The chemical problem at this site was how to cover a stretch of exposed grease. The target, a nitroreductase family deazaflavin-dependent oxidoreductase from a Chloroflexota bacterium, offered a helical surface of aromatic and aliphatic side chains, interspersed with arginines and bordered by loops. Such surfaces call for close shape matching, without stranding polar groups away from water. All structures and binding effects described here were computed, and none was measured.

Target sequence: MAGTTKRPSRFWRVVFRIQYRWLRLIDPLVRRMWRRGGMGNVQELRVAGRSSGRPRSVLLGVLRTNGRRYLGHPNGDVAWTRNLEAAGSAELVAAGGLPERVRVQRLPEGDERTQAILATNQQLFPGNLVYRMARSHIFAVGVFFRIDPDDARSGAPAGAETPPAAGAPTADGAEQASA

Starting binder sequence: SPDDLSDEEILEIGIFISKIYTKQLVYMILKQNGLLEKLSPEEAEKIKEKVFQIFPKKFLKLVKK

The 65-residue minibinder began with its first helix lying along the target from Phe11 past Trp22 to Met33. Each round was compared with the running best, initially this starting design.

## Round 1: position 5

Valine in place of the binder's Leu5 was predicted to destabilize the complex. In the N-terminal loop, leucine had rested against target Phe11 while its backbone hydrogen-bonded to target Arg10. The shorter valine may have reached the ring less well, but the variant had no reliable pose to confirm this. Leucine stayed.

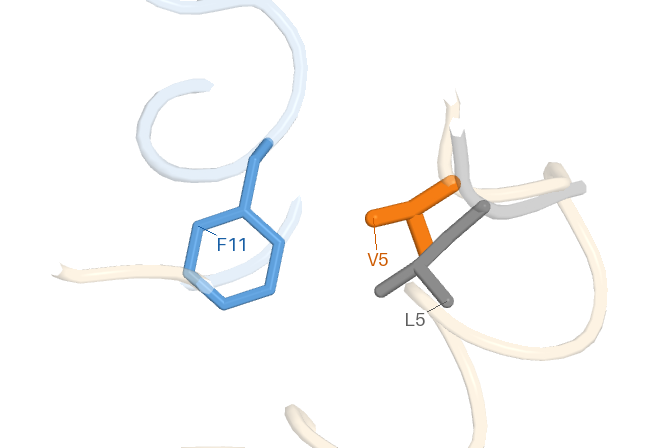
Valine in place of Leu5 near target Phe11, with the old side chain gray, the new one orange and target residues blue. Dashes in these pictures mark polar contacts in a single prediction; the discussion ignores those that don't recur across predictions.

## Round 2: position 32

Arginine in place of the binder's Gln32 was predicted to stabilize the complex greatly. Glutamine, late in the first helix, had simply leaned on target Met33. Arginine kept that contact, reached target Gly37 and hydrogen-bonded to the backbone of Met33 and Gly38. Its long arm and guanidinium donors probably suited the carbonyls exposed where the target helix gave way to a loop. This became the running best.

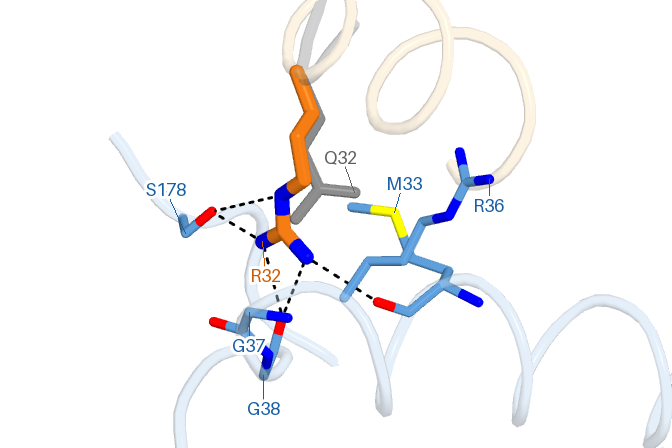
Arginine in place of Gln32, with target Met33, Arg36, Gly37 and Gly38.

## Round 3: position 29

With valine in place of the binder's Ile29, predicted stability was essentially unchanged. The smaller side chain still met target Met33 but no longer touched target Leu29, suggesting that the extra carbon contributed little. The change was not carried forward.

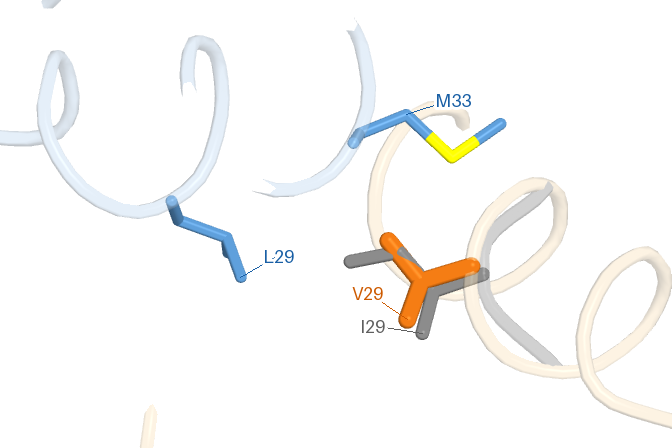
Valine in place of Ile29, beside target Leu29 and Met33.

## Round 4: position 32

Asparagine in place of the binder's Arg32 was predicted to destabilize the complex severely. Only the contact with target Met33 survived, and elsewhere binder Tyr21 lost its hydrogen bond to target Gln19. Asparagine can donate hydrogen bonds, but was probably too short to reach the backbone that arginine had engaged. Arginine was retained.

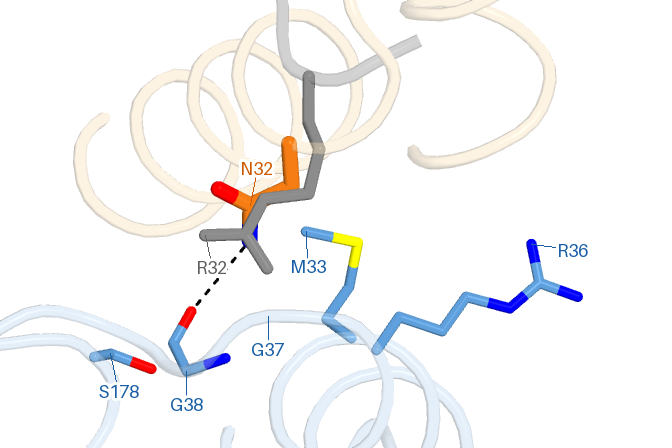
Asparagine in place of Arg32, with target Met33, Arg36, Gly37 and Gly38.

## Round 5: positions 14 and 32

Alanine in place of the binder's Gly14, with glutamine in place of Arg32, gave a large predicted destabilization. Alanine settled against target Val15 and Ile18, which glycine had only grazed, and binder Ile20 picked up target Phe125. Glutamine, however, lacked arginine's backbone hydrogen bonds. Given round 2, that reversion was the likely cost, and alanine's own effect remained unknown. Neither change was kept.

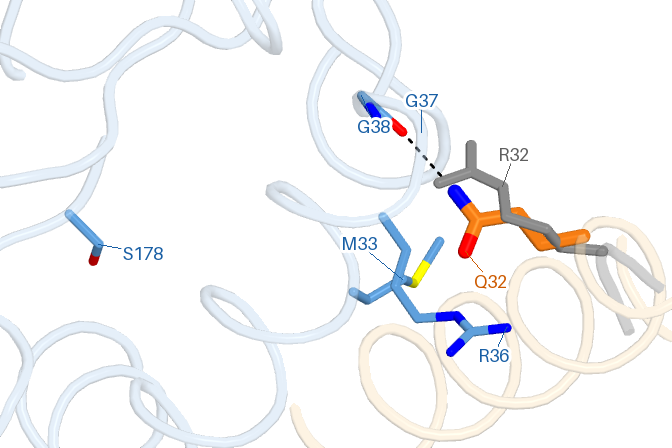
Glutamine in place of Arg32, near target Met33, Gly37 and Gly38.

## Round 6: positions 21 and 29

Proline in place of the binder's Tyr21 and threonine in place of Ile29 were together predicted to destabilize the complex strongly. No trustworthy pose emerged. Tyrosine had hydrogen-bonded to target Gln19 and lain against Pro126, Gly127 and Val130, while isoleucine had covered target Leu29 and Met33. Proline could have disrupted the first helix, and threonine brought a hydroxyl to a greasy patch, but their effects could not be separated. Both were dropped.

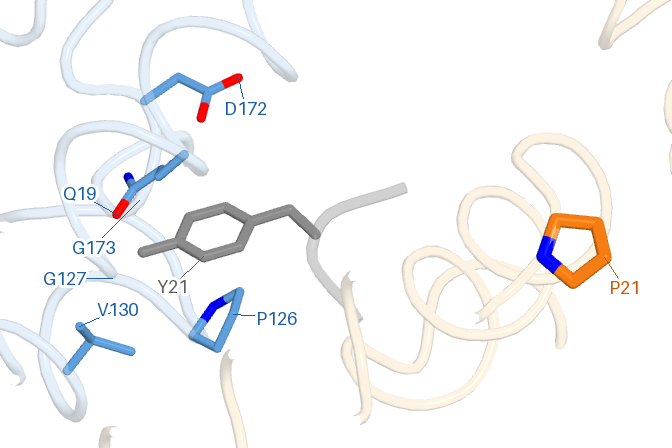
Proline in place of Tyr21, laid onto the earlier design's pose near target Gln19, Pro126, Gly127 and Val130.

## Round 7: positions 2 and 63

Aspartate in place of the binder's Pro2, paired with isoleucine in place of Val63, was predicted to leave the complex far less stable. Proline had touched target Phe11, and valine, on the second helix, had scarcely brushed target Arg21. Putting a charge beside the aromatic ring might have been costly, but without a dependable pose the cause stayed open. The pair was discarded.

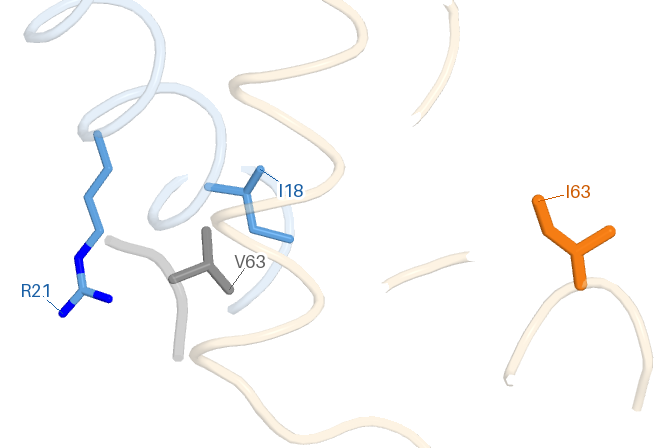
Isoleucine in place of Val63, laid onto the earlier design's pose near target Ile18 and Arg21.

## Round 8: position 32

Leucine in place of the binder's Arg32 brought a steep fall in the predicted stability of the complex. The variant could not be placed with confidence. Although leucine should be compatible with target Met33, its side chain has no donors to replace arginine's backbone hydrogen bonds. The running best stood.

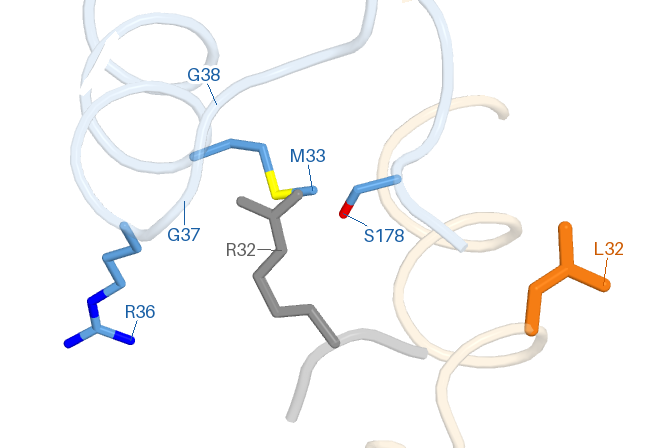
Leucine in place of Arg32, laid onto the earlier design's pose by target Met33, Gly37 and Gly38.

## Round 9: position 21

Alanine in place of the binder's Tyr21 was predicted to destabilize the complex. It touched only target Pro126, giving up the hydrogen bond to Gln19 and the contacts with Gly127, Val130 and Asp172. A methyl group apparently could not span the space between the target's helix and its Pro126 region. Tyrosine remained.

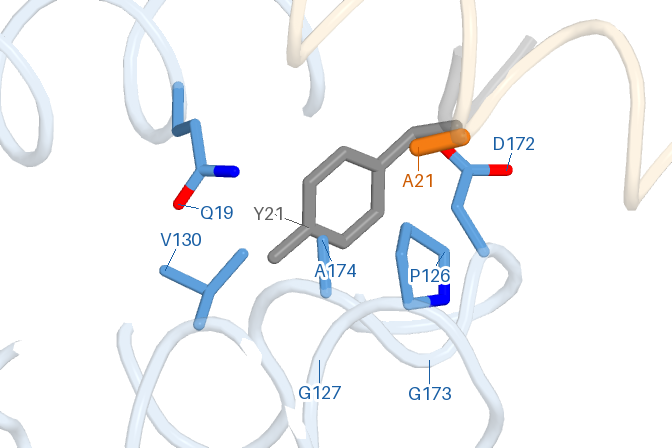
Alanine in place of Tyr21, with target Gln19, Pro126, Gly127, Val130 and Asp172.

## Round 10: position 32

Threonine in place of the binder's Arg32 was predicted to be strongly destabilizing. Again there was no credible pose. Its hydroxyl sits close to the main chain, so it probably could not reach the backbone of target Met33 and Gly38 as arginine had. It was not adopted.

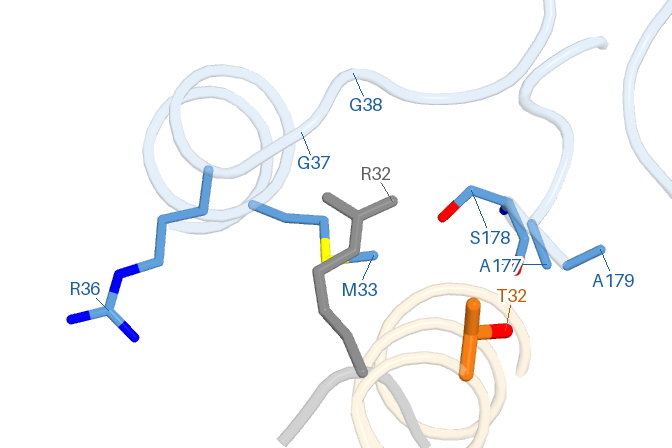
Threonine in place of Arg32, laid onto the earlier design's pose by target Met33, Gly37 and Gly38.

## Round 11: position 25

With alanine in place of the binder's Leu25, the complex was predicted to lose stability. Leucine had nestled among target Leu29, Val30 and Met33, whereas alanine made no persistent contact. The pose shifted, and binder Phe55 left target Trp22. New contacts with target Leu23, Phe125 and Met133 apparently did not make up for the vacated hydrophobic patch. Leucine was kept.

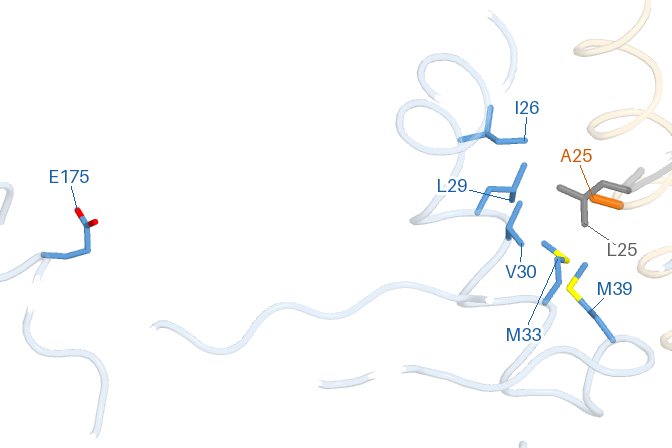
Alanine in place of Leu25, facing target Leu29, Val30 and Met33.

## Round 12: positions 18 and 20

Alanine in place of both Ser18 and Ile20 of the binder was predicted to stabilize the complex substantially. Local contacts did little to explain this: position 18 still met target Trp22, and position 20 still met target Pro126. Elsewhere, binder Tyr21 gained target Leu23, binder Phe52 and Ile54 gained target Phe125, and binder Phe55 lost target Trp22. Alanine's helix preference or a closer fit may have helped, though neither change was tested alone. The pair joined the running best.

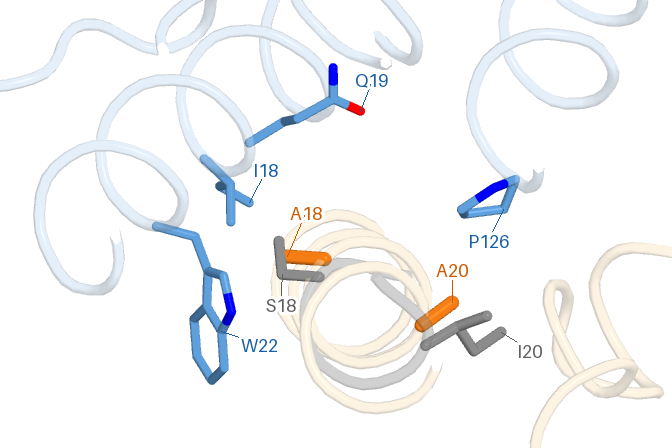
Alanines in place of Ser18 and Ile20, with target Ile18, Gln19, Trp22 and Pro126.

## Round 13: position 56

Leucine in place of the binder's Pro56 was predicted to stabilize the complex. Proline, in the second helix, had made no lasting target contact, while leucine lay against target Trp22. Binder Leu25 also reached target Met39, and Arg32 added a hydrogen bond to the target's Gly37 backbone, although binder Ala18 lost its backbone hydrogen bond to Trp22. Covering the indole and removing a helical proline were both plausible benefits. This variant became the running best.

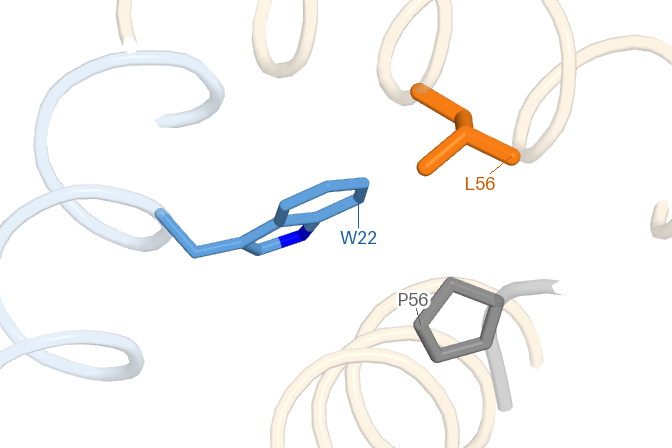
Leucine in place of Pro56 beside target Trp22, with the old binder laid onto the new pose.

## Round 14: position 21

Arginine in place of the binder's Tyr21 left the predicted stability about level. Tyrosine had by now been resting on target Pro126 and Gly127. Arginine kept Pro126, touched target Leu23 and hydrogen-bonded to Gln19. Set beside the alanine result, this suggested that reach mattered more here than an aromatic ring. Tyrosine stayed in the running best.

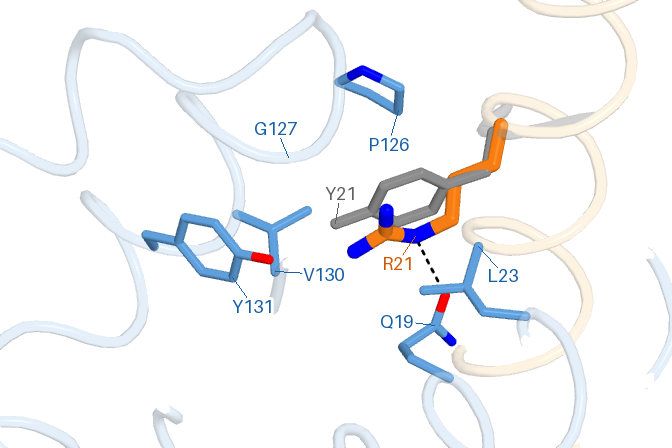
Arginine in place of Tyr21, among target Gln19, Leu23, Pro126 and Gly127.

## Round 15: positions 10 and 25

Valine in place of the binder's Ile10, with isoleucine in place of Leu25, made no appreciable difference to predicted stability. Valine preserved the contacts with target Phe11 and Val14. Isoleucine held target Leu29 and Val30 but lost Met33 and Met39, while binder Met28 gained Met33, perhaps compensating. These conservative changes were not carried forward.

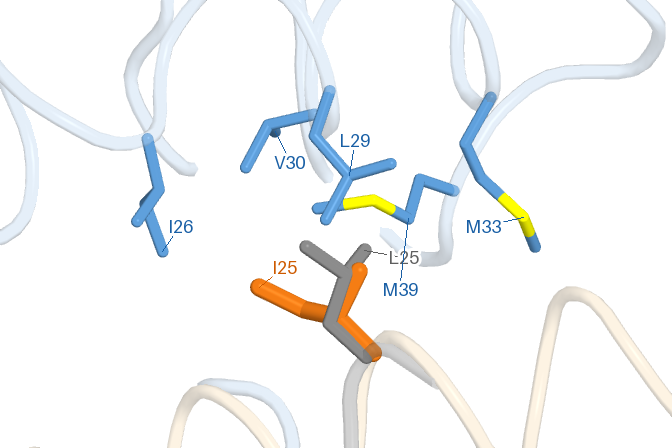
Isoleucine in place of Leu25, with target Leu29, Val30, Met33 and Met39.

## Round 16: positions 17 and 21

Histidine in place of the binder's Ile17, combined with arginine in place of Tyr21, was predicted to destabilize the complex. Histidine kept isoleucine's contact with target Gln19 and added a hydrogen bond, but arginine now only skimmed Gln19 and Leu23. Binder Ala20 and Gln24 also lost their hold on target Pro126. Since arginine alone had been neutral, histidine or the pairing seemed responsible, perhaps through competition for Gln19. Both were set aside.

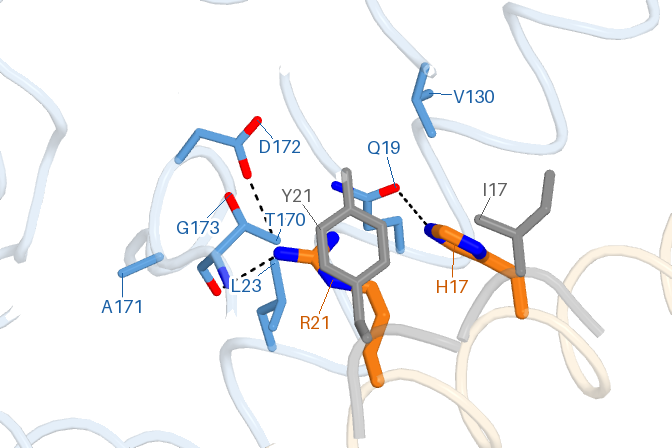
Histidine in place of Ile17 and arginine in place of Tyr21, near target Gln19 and Leu23.

## Round 17: positions 18 and 55

Tryptophan in place of both Ala18 and Phe55 of the binder was predicted to destabilize the complex heavily. Trp18 spread beyond target Trp22 to Val15, Ile18 and Gln19, while Trp55 kept phenylalanine's partners, target Trp22, Leu25, Ile26 and Leu29. Farther along, binder Leu25 lost target Met33 and Met39, and Arg32 lost its hydrogen bond to target Gly37. The added bulk may have pried that end loose, though neither tryptophan could be blamed individually. Neither was retained.

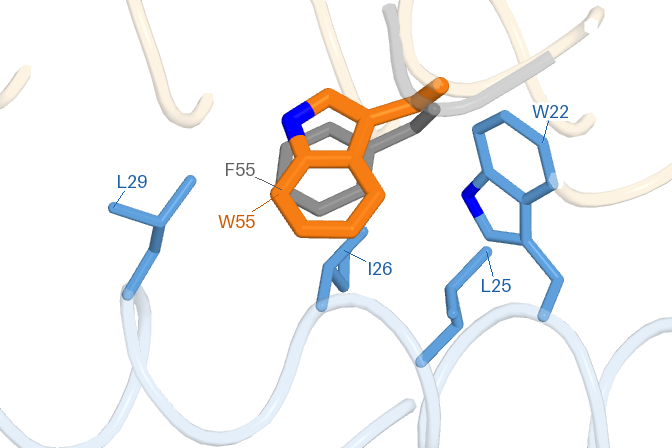
Tryptophan in place of Phe55, against target Trp22, Leu25, Ile26 and Leu29.

## What the predictions favored

The best design overall came from round 13. It carried Ala18, Ala20, Arg32 and Leu56, had a confidently modelled interface, and was predicted to form a far more stable complex than the start.

Final binder sequence: SPDDLSDEEILEIGIFIAKAYTKQLVYMILKRNGLLEKLSPEEAEKIKEKVFQIFLKKFLKLVKK

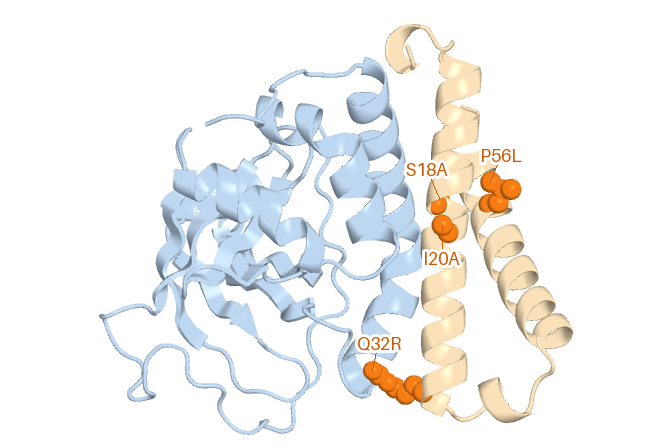
The final complex, with the target pale blue, the binder pale orange and side chains that differ from the start as orange spheres.

The predictions favored a long hydrogen-bond donor at binder position 32, where arginine reached the backbone of target Met33, Gly37 and Gly38 and outperformed every alternative tried. Position 25 needed a sizeable aliphatic side chain for target Leu29 and Val30, and position 21 a long one, tyrosine or arginine, toward target Pro126. Leucine at 56 joined binder Phe52, Phe55 and Phe59 around target Trp22. Alanines were favored as a pair at 18 and 20, and leucine over valine at 5, beside target Phe11.

The predictions argued against short or purely hydrophobic residues at 32, alanine at 21 or 25, and the paired tryptophans at 18 and 55. Proline within a contacting helix was also suspect. Overall, they favored well-fitted hydrophobic cover along the target helix, with an arginine holding the backbone at its end.